Antibody substitutions against a dinitrogenase iron-molybdenum cofactor protein

This site on the dinitrogenase iron-molybdenum cofactor protein from Anaerotignum posed a problem of mixed chemistry. An antibody Fv had to fit helices carrying aromatic, small and acidic side chains, together with neighbouring loops rich in glycine.

Target sequence: MKIAIAVEQKTVSAHFGKCPEFLIADIKGGKLIQSETLLIPKHSPGSVPELLHSKKIQRILCGGMGTTAAAFFHTYGIQVITGVTGDVNQALNAFMNGTLLANGPSFCTPGSKGC

Starting Fv: VH: QVQLVQSGAEVKKPGSSVKVSCKASGGVFAVYPYGWVRQAPGQGLEWVGSVFPLLGKINYARKFQGRVTITADKSSNIAYMELTSLRFEDTAVYYCARGRLIGGDGDDEDLRFFVDVWGQGTTVTVSS VL: QSALTQPPSASGSPGQSVTISCTGTYNDVDYGDYVSWYQQHAGKVPKLMIFEASNRPSGVPDRFSGSKSGNTASLTVSGLQAEDEADYYCSSSEAGRLDVVFGGGTKLTVL

Backbone model:
């Protein structure tokens, strides 16, 4: 399974649409096989969803995401998990262990605070 | 390779309707807006309207409001334009146009686009 | 309300440069950043030449360039060739409307 985690300053980004990087993790049997950092110097509508789809990403973890971005991910068959906070490595470990708590807010309107 | 293939030429009488199809191949259909542009003989390009299947968003140019219906069928990857109450001045080539999104930050609903792919055109002739 | 104004014609000799203007009356302050240019030879479908004011798609020769200043965008064709004789349209998109406004077109003649 390949997943992406939105990253800002070594924590899970609260703002998918503005985050500077993603951690891409390849996971098999609940274990991390490899990871890479993907830098995003410029966001444009649908660009990150398209890129993650081309990399065969199955799930995206972030703090918050706009409804338009979520629609792109849904169309590509990528599951969106919002409400994820804290240290990126801790979130990754919680995901692999099945203990990840995603108790954040629902999707937000693009351009509003928190997107 | 992205291609837009439109239905064939049509000859219609005044007061009737025409429905033009646009089959998109290549890429994921729903993530692009599809527009319709017409060009009357010897005239410039004129925007008719658009559909963005991802958001279910449809917009019609004011001139065509009330006479045009634009739809998209995600299951077949076909966009449609239907123009009703045809007049002689509706005689034109009708182009299907696929857009690419630009502008704003990611997640921005204030979307803009430009046309990156054109269909071959469908000639509609309104004649008695 | 929104309009894009182009000169109806332009001309140049082979090897020269020609600039075609596109002036907007939009209330959108970012209008110039989102101008696109299309080339249409007689009887052919339009072809994208420039997007986002100055970006050239793959396969478009670098002698086609775009620029902007204020509410005016410009297409410059350098090193004119006979094959550049065509109609040229500018276009822009209003934010949030998912529509395109076209200029009236400029007929470029290579003398």

All structures and changes in binding were computed, not measured. Binder residues carry the prefix H: or L: for the heavy or light chain, and target residues carry none. Numbering runs sequentially along each chain.

In the starting model, H:V28 lay against Y76 and H:V31 against F72, T75 and Y76. In CDR-H2, H:F52 met F72, H:L54 covered A71, F72 and T75, and H:L55 met T68. In CDR-H3, H:R100 formed a salt bridge with E50, H:L101 touched P45 and F72, H:L111 touched P45, and H:D107 hydrogen-bonded to the G17 backbone.

Mutant 1. When H:L54R and H:G106E were introduced into the starting design, predicted binding was greatly weakened. H:L54 had rested on the helix and H:G106 had grazed G17, H43 and S44, but the mutant could not be placed reliably. A charge on the largely nonpolar patch or a less flexible CDR-H3 may have been responsible. Neither substitution was kept.

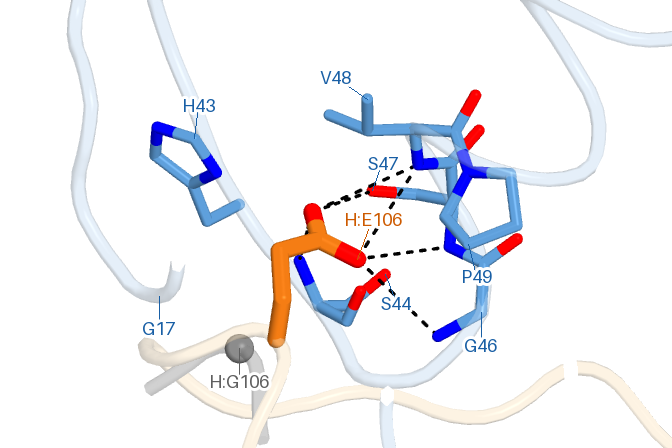
H:G106E is shown near G17, H43 and S44, with the old side chain gray, the new one orange and target residues blue. Only one of the repeated predictions is pictured each time, with dashes for its possible hydrogen bonds; the text counts only contacts that most of the models share.

Mutant 2. Our calculations indicated that H:R100F with H:D105E was roughly neutral toward complex formation. The phenylalanine gave up the E50 salt bridge and found no stable partner. Where H:D105 had only brushed K18 and P45, the longer glutamate hydrogen-bonded to H43 and lay against S44 and P45. Loss and gain may have cancelled, although the binding pose also moved. The starting design stayed.

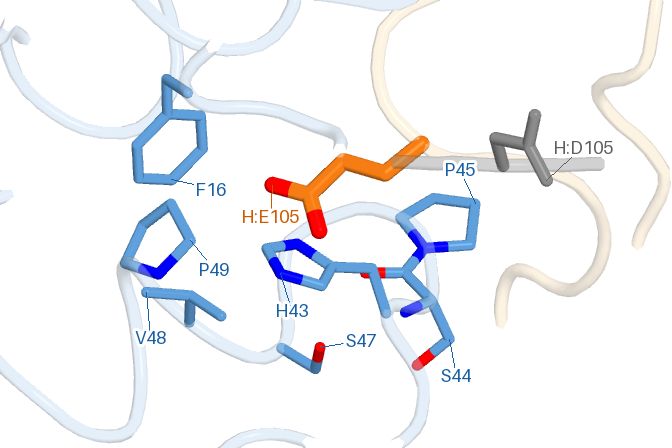
H:D105E is shown with F16, H43, S44 and P45.

Mutant 3. Within CDR-H3, the H:G103F change decreased predicted affinity. The glycine had skimmed P45, whereas the ring lay against H43 and S44. H:D107 and H:E109 also reached G111, while H:L54 lost T75. The contacts did not clearly explain the decline, and the substitution was dropped.

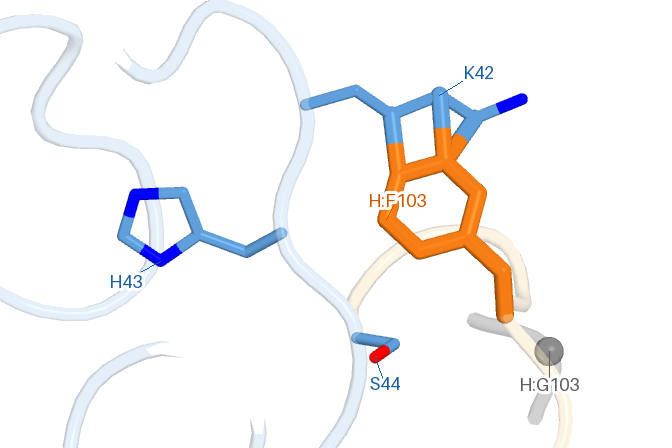
H:G103F is shown with K42, H43 and S44, the old binder overlaid on the new pose.

Mutant 4. For this binder, H:G104I with L:L98D was predicted to help binding. H:104 traded a marginal contact with H43 for one with P45, and L:98, in CDR-L3, had no lasting target contact before or after. Meanwhile H:D105 gained a hydrogen bond to H43 and settled against H43 and S44. This suggested an indirect effect on loop shape, attributable to neither substitution alone. The pair became part of the best design so far.

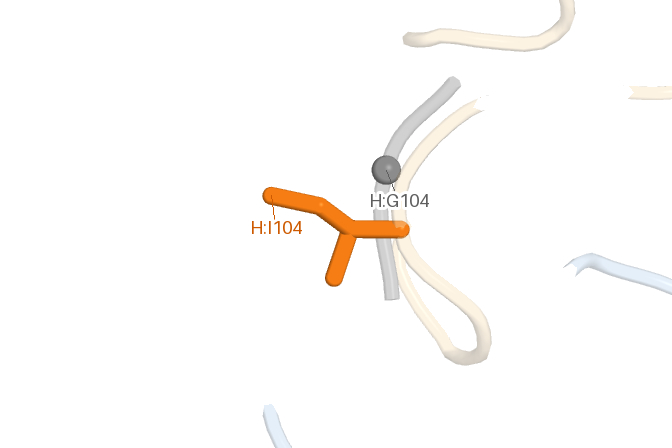
H:G104I is shown with no target residue close enough to be drawn.

Mutant 5. With H:L101G and H:I102F, the binder was expected to bind far less tightly than mutant 4. H:L101 had bridged P45 and F72, and H:I102 had lightly touched S44 and P45. No dependable model of the new complex emerged, so both the lost leucine packing and the added bulk remained possible causes. Both substitutions were discarded.

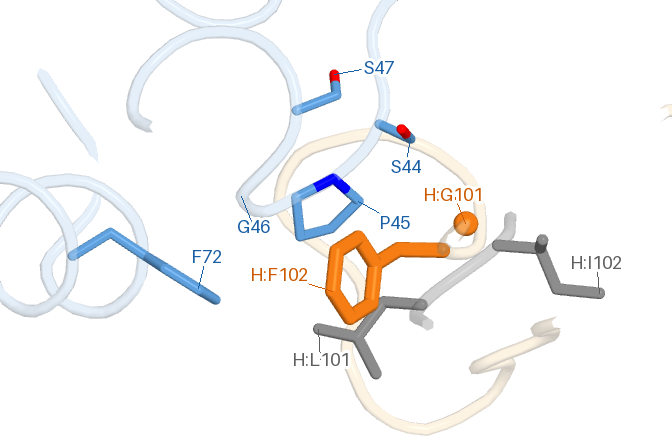
H:L101G and H:I102F are shown with S44, P45, G46 and F72.

Mutant 6. When H:D105Y was introduced into the best design so far, predicted binding was greatly improved. The aspartate had engaged H43, S44 and P45. The tyrosine spanned the loops and the helix, contacting F16, G17, P45, T68, A69, F72 and C115. It hydrogen-bonded to the G46 backbone, and its own backbone bonded to that of G114. An aromatic ring with a polar tip apparently suited this mostly nonpolar surface, although H:L101 lost F72. The substitution was carried forward.

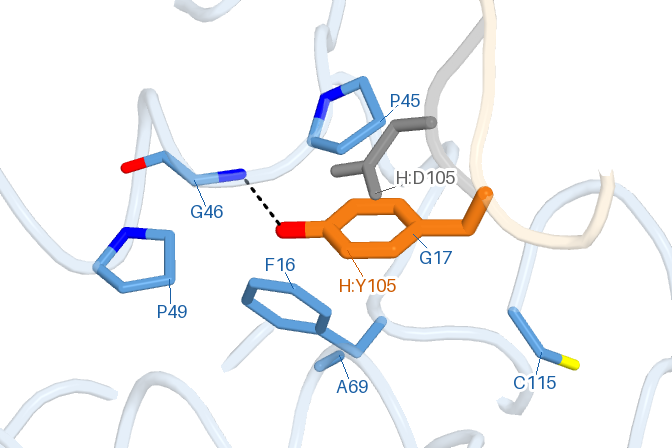
H:D105Y is shown with F16, G17, P45, G46, A69 and C115.

Mutant 7. Our calculations indicated that H:A30Q was about neutral relative to mutant 6. In CDR-H1, the alanine had hardly reached T75, while glutamine rested against it. The fuller contact seemed to add little, and alanine was retained.

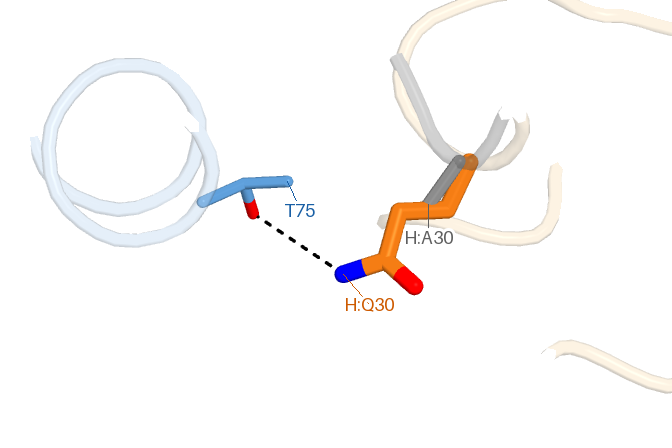
H:A30Q is shown beside T75.

Mutant 8. Within CDR-H1, the H:Y32V change sharply decreased predicted affinity. The tyrosine had lain against E50 and hydrogen-bonded to it, whereas the shorter valine made no stable contact. H:Y105 also lost T68, F72 and its bond to G46, though it gained H43 and H:L111 met P45. The ring at H:32 may therefore have helped position CDR-H3, and it was retained.

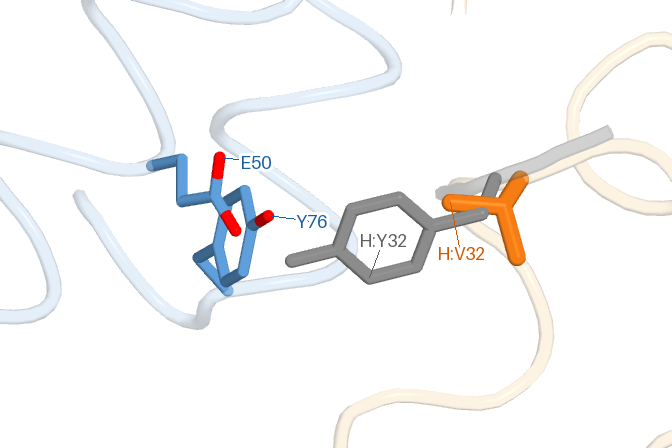
H:Y32V is shown with E50 and Y76.

Mutant 9. For this binder, H:I102L was essentially binding-neutral in the calculations. Isoleucine had grazed S44 and P45, and leucine grazed only P45. This CDR-H3 position seemed to tolerate different branching in a side chain of the same size. The best design so far was unchanged.

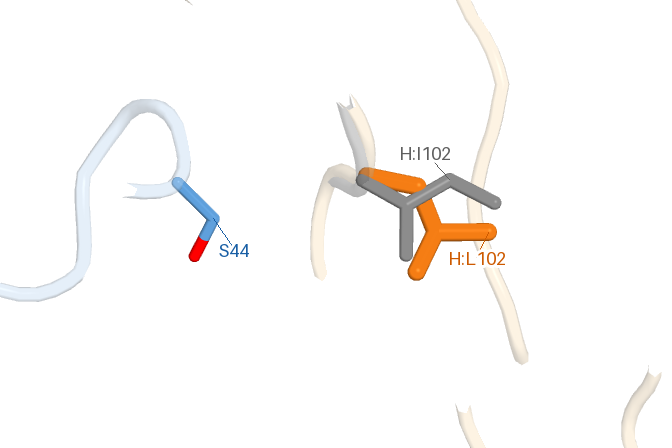
H:I102L is shown beside S44.

Mutant 10. With H:L54I, the binder was expected to bind much less tightly. Isoleucine contacted A71 and F72 as leucine had, but H:Y105 lost its contact with F72. Branching nearer the backbone may have disturbed the fit of CDR-H2 and CDR-H3 around that shared ring. Leucine stayed.

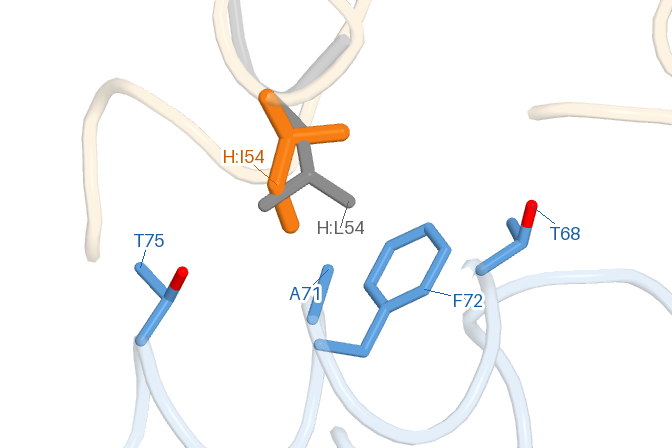
H:L54I is shown with T68, A71, F72 and T75.

Mutant 11. When H:L54F was introduced, modelled binding was greatly weakened. Leucine had fitted against A71 and F72, but the mutant gave no trustworthy arrangement to compare. The rigid ring may have been too large for this part of the helix despite being hydrophobic, and it was not kept.

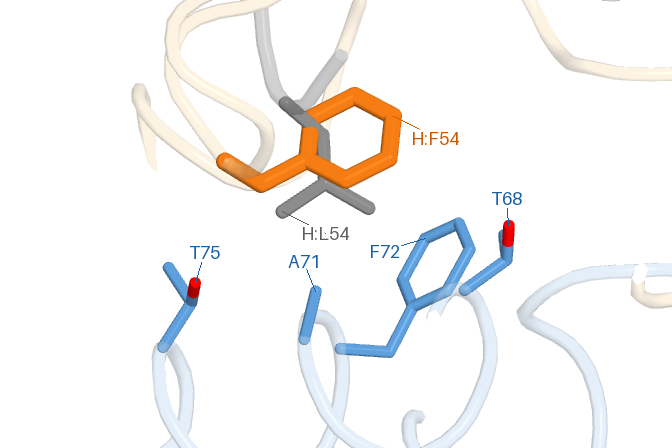
H:L54F is shown with T68, A71, F72 and T75.

Mutant 12. Our calculations indicated that H:L54S strongly disfavored complex formation. The binder's placement was again uncertain, leaving its contacts unknown. A small, polar serine probably could not replace leucine's cover of A71 and F72, and it was discarded.

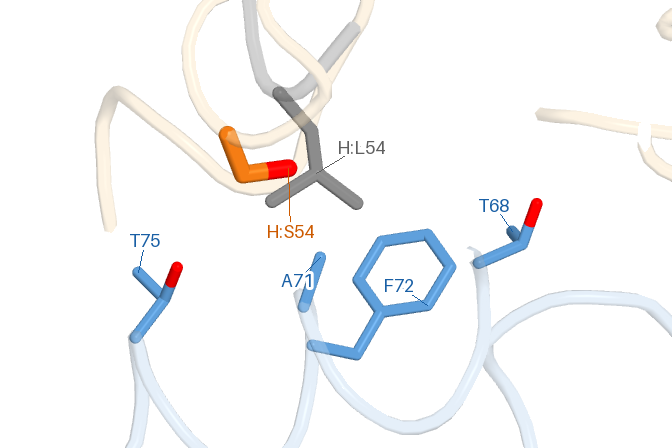
H:L54S is shown with T68, A71, F72 and T75.

Mutant 13. Within the binder, H:Y32F and H:D108L together left predicted affinity about the same. Phenylalanine stayed against E50 without the hydrogen bond, while H:108, in CDR-H3, went from brushing T68 to lying on P45. The H:32 hydroxyl may have been dispensable, or the new leucine contact may have offset its loss. Neither substitution was adopted.

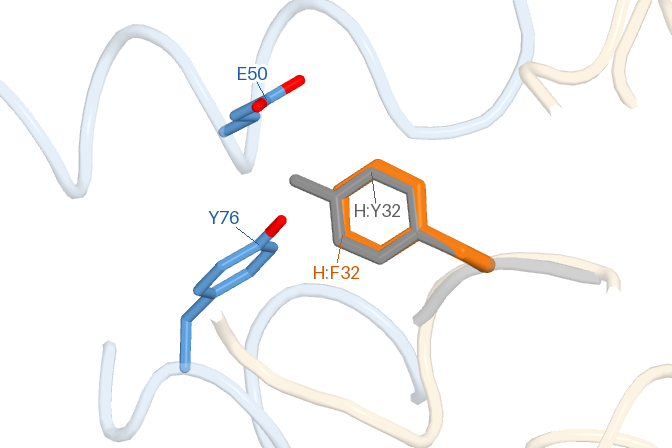
H:Y32F is shown with E50 and Y76.

Mutant 14. For this binder, H:Y32F with H:Y105F was predicted to hinder binding severely. H:F32 scarcely reached E50, and H:F105 held none of the tyrosine's packing or hydrogen bonds. Comparison with mutant 13 suggested that the H:105 hydroxyl anchored its ring, though neither substitution was tested alone. Both tyrosines were retained.

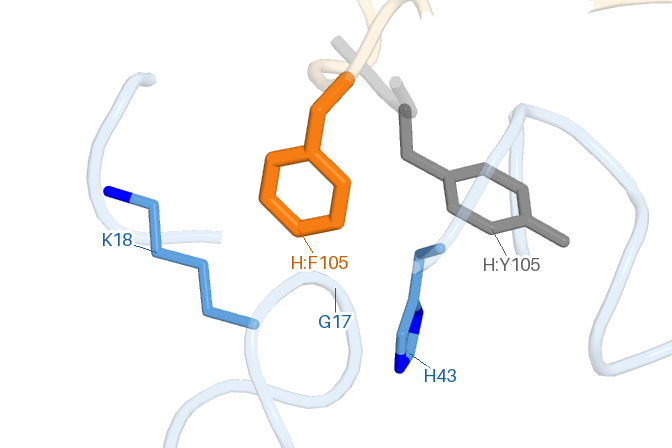
H:Y105F is shown with G17, K18 and H43, the old binder overlaid on the new pose.

Mutant 15. With H:I102G, the binder was expected to bind far less tightly. Faint contact with S44 and P45 became faint contact with P45 alone, but more changed elsewhere. H:F52 lost F72 and H:Y105 lost G17, while H:L54 reached T75, H:G106 made a backbone hydrogen bond with G111, and H:D107 formed a salt bridge with K18. Since leucine had been tolerated, aliphatic bulk here probably supported the loop's shape. Isoleucine stayed.

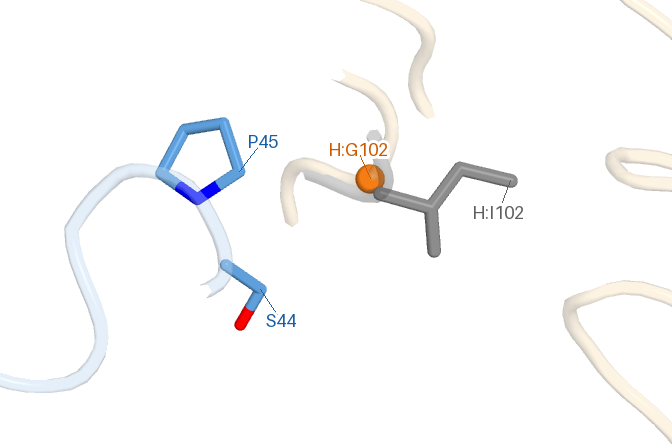
H:I102G is shown with S44 and P45.

Mutant 16. When H:L54Q was introduced, predicted binding was greatly weakened. Glutamine preserved the contacts with A71 and F72 and added a hydrogen bond to T75, so contacts alone did not explain the result. Removing water from an amide beside a nonpolar patch may have cost more than the bond returned. The substitution was dropped.

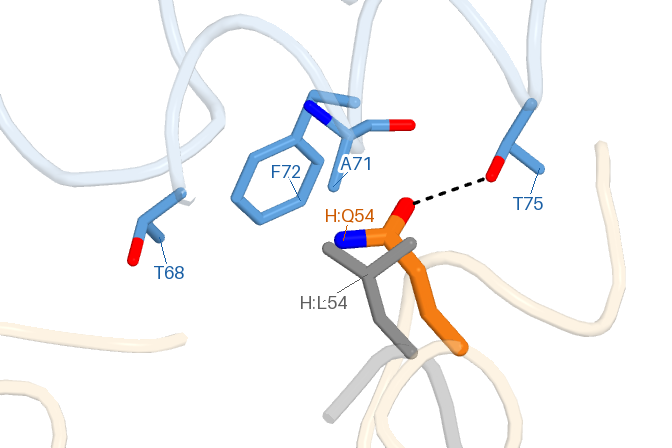
H:L54Q is shown with T68, A71, F72 and T75.

Mutant 17. Our calculations indicated that H:Y105W strongly disfavored complex formation. Tryptophan kept most of the tyrosine's packing and added H43, S44 and G46, while H:L111 met P45. However, the C115 contact and the hydrogen bonds to G46 and G114 disappeared. The larger ring apparently could not reproduce that bonding geometry, and tyrosine was retained.

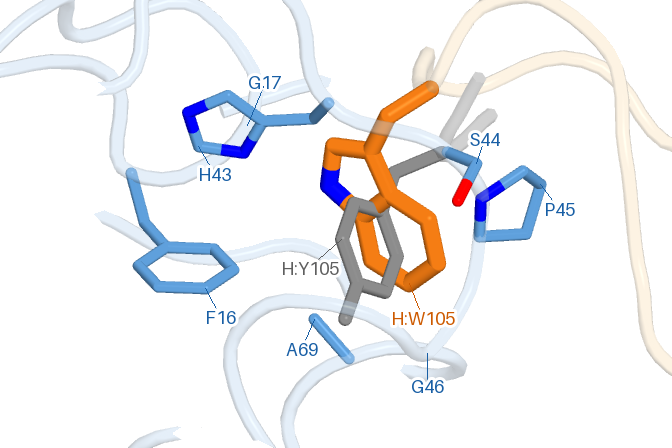
H:Y105W is shown with F16, G17, H43, S44, P45, G46 and A69, the old binder overlaid on the new pose.

The best design overall was mutant 6, which carried H:G104I, H:D105Y and L:L98D and was predicted to bind far better than the starting Fv.

Final Fv: VH: QVQLVQSGAEVKKPGSSVKVSCKASGGVFAVYPYGWVRQAPGQGLEWVGSVFPLLGKINYARKFQGRVTITADKSSNIAYMELTSLRFEDTAVYYCARGRLIGIYGDDEDLRFFVDVWGQGTTVTVSS VL: QSALTQPPSASGSPGQSVTISCTGTYNDVDYGDYVSWYQQHAGKVPKLMIFEASNRPSGVPDRFSGSKSGNTASLTVSGLQAEDEADYYCSSSEAGRDDVVFGGGTKLTVL

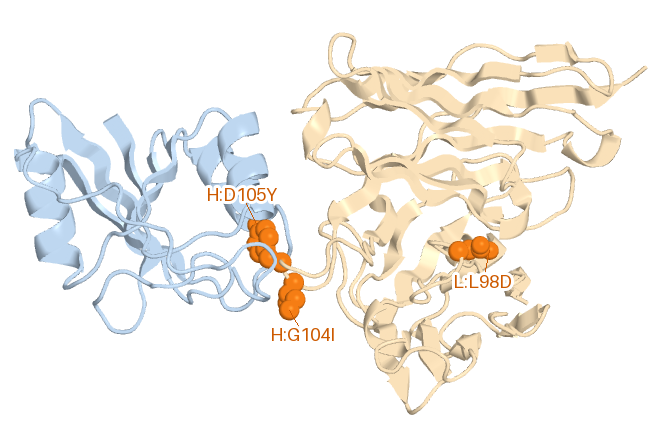
The whole final complex is shown with the target pale blue, the binder pale orange and the side chains that differ from the start as orange spheres.

The predictions favored tyrosine at H:105, where it joined the target's loops to the helix around F72 and hydrogen-bonded to the backbone at G46 and G114. They also favored leucine at H:54 against A71 and F72, an aromatic ring at H:32 against E50, and isoleucine or leucine at H:102, probably as loop support. In the confidently modelled final interface, hydrophobic H:V28, H:V31, H:F52 and H:L55 covered more of the helix, and H:L101 met P45. H:R100 paired with E50 and H:D107 with K113, which H:I104 also touched, although none of these supporting contacts was tested in isolation.

The predictions argued against changing the size, branching or polarity of H:L54, and against tryptophan and probably phenylalanine at H:105. They also disfavored valine at H:32, glycine at H:102 and, in the starting design, phenylalanine at H:103. Added contacts alone were a poor guide: the models favored keeping the packing around F72 and the hydrogen bonds of H:Y105 intact.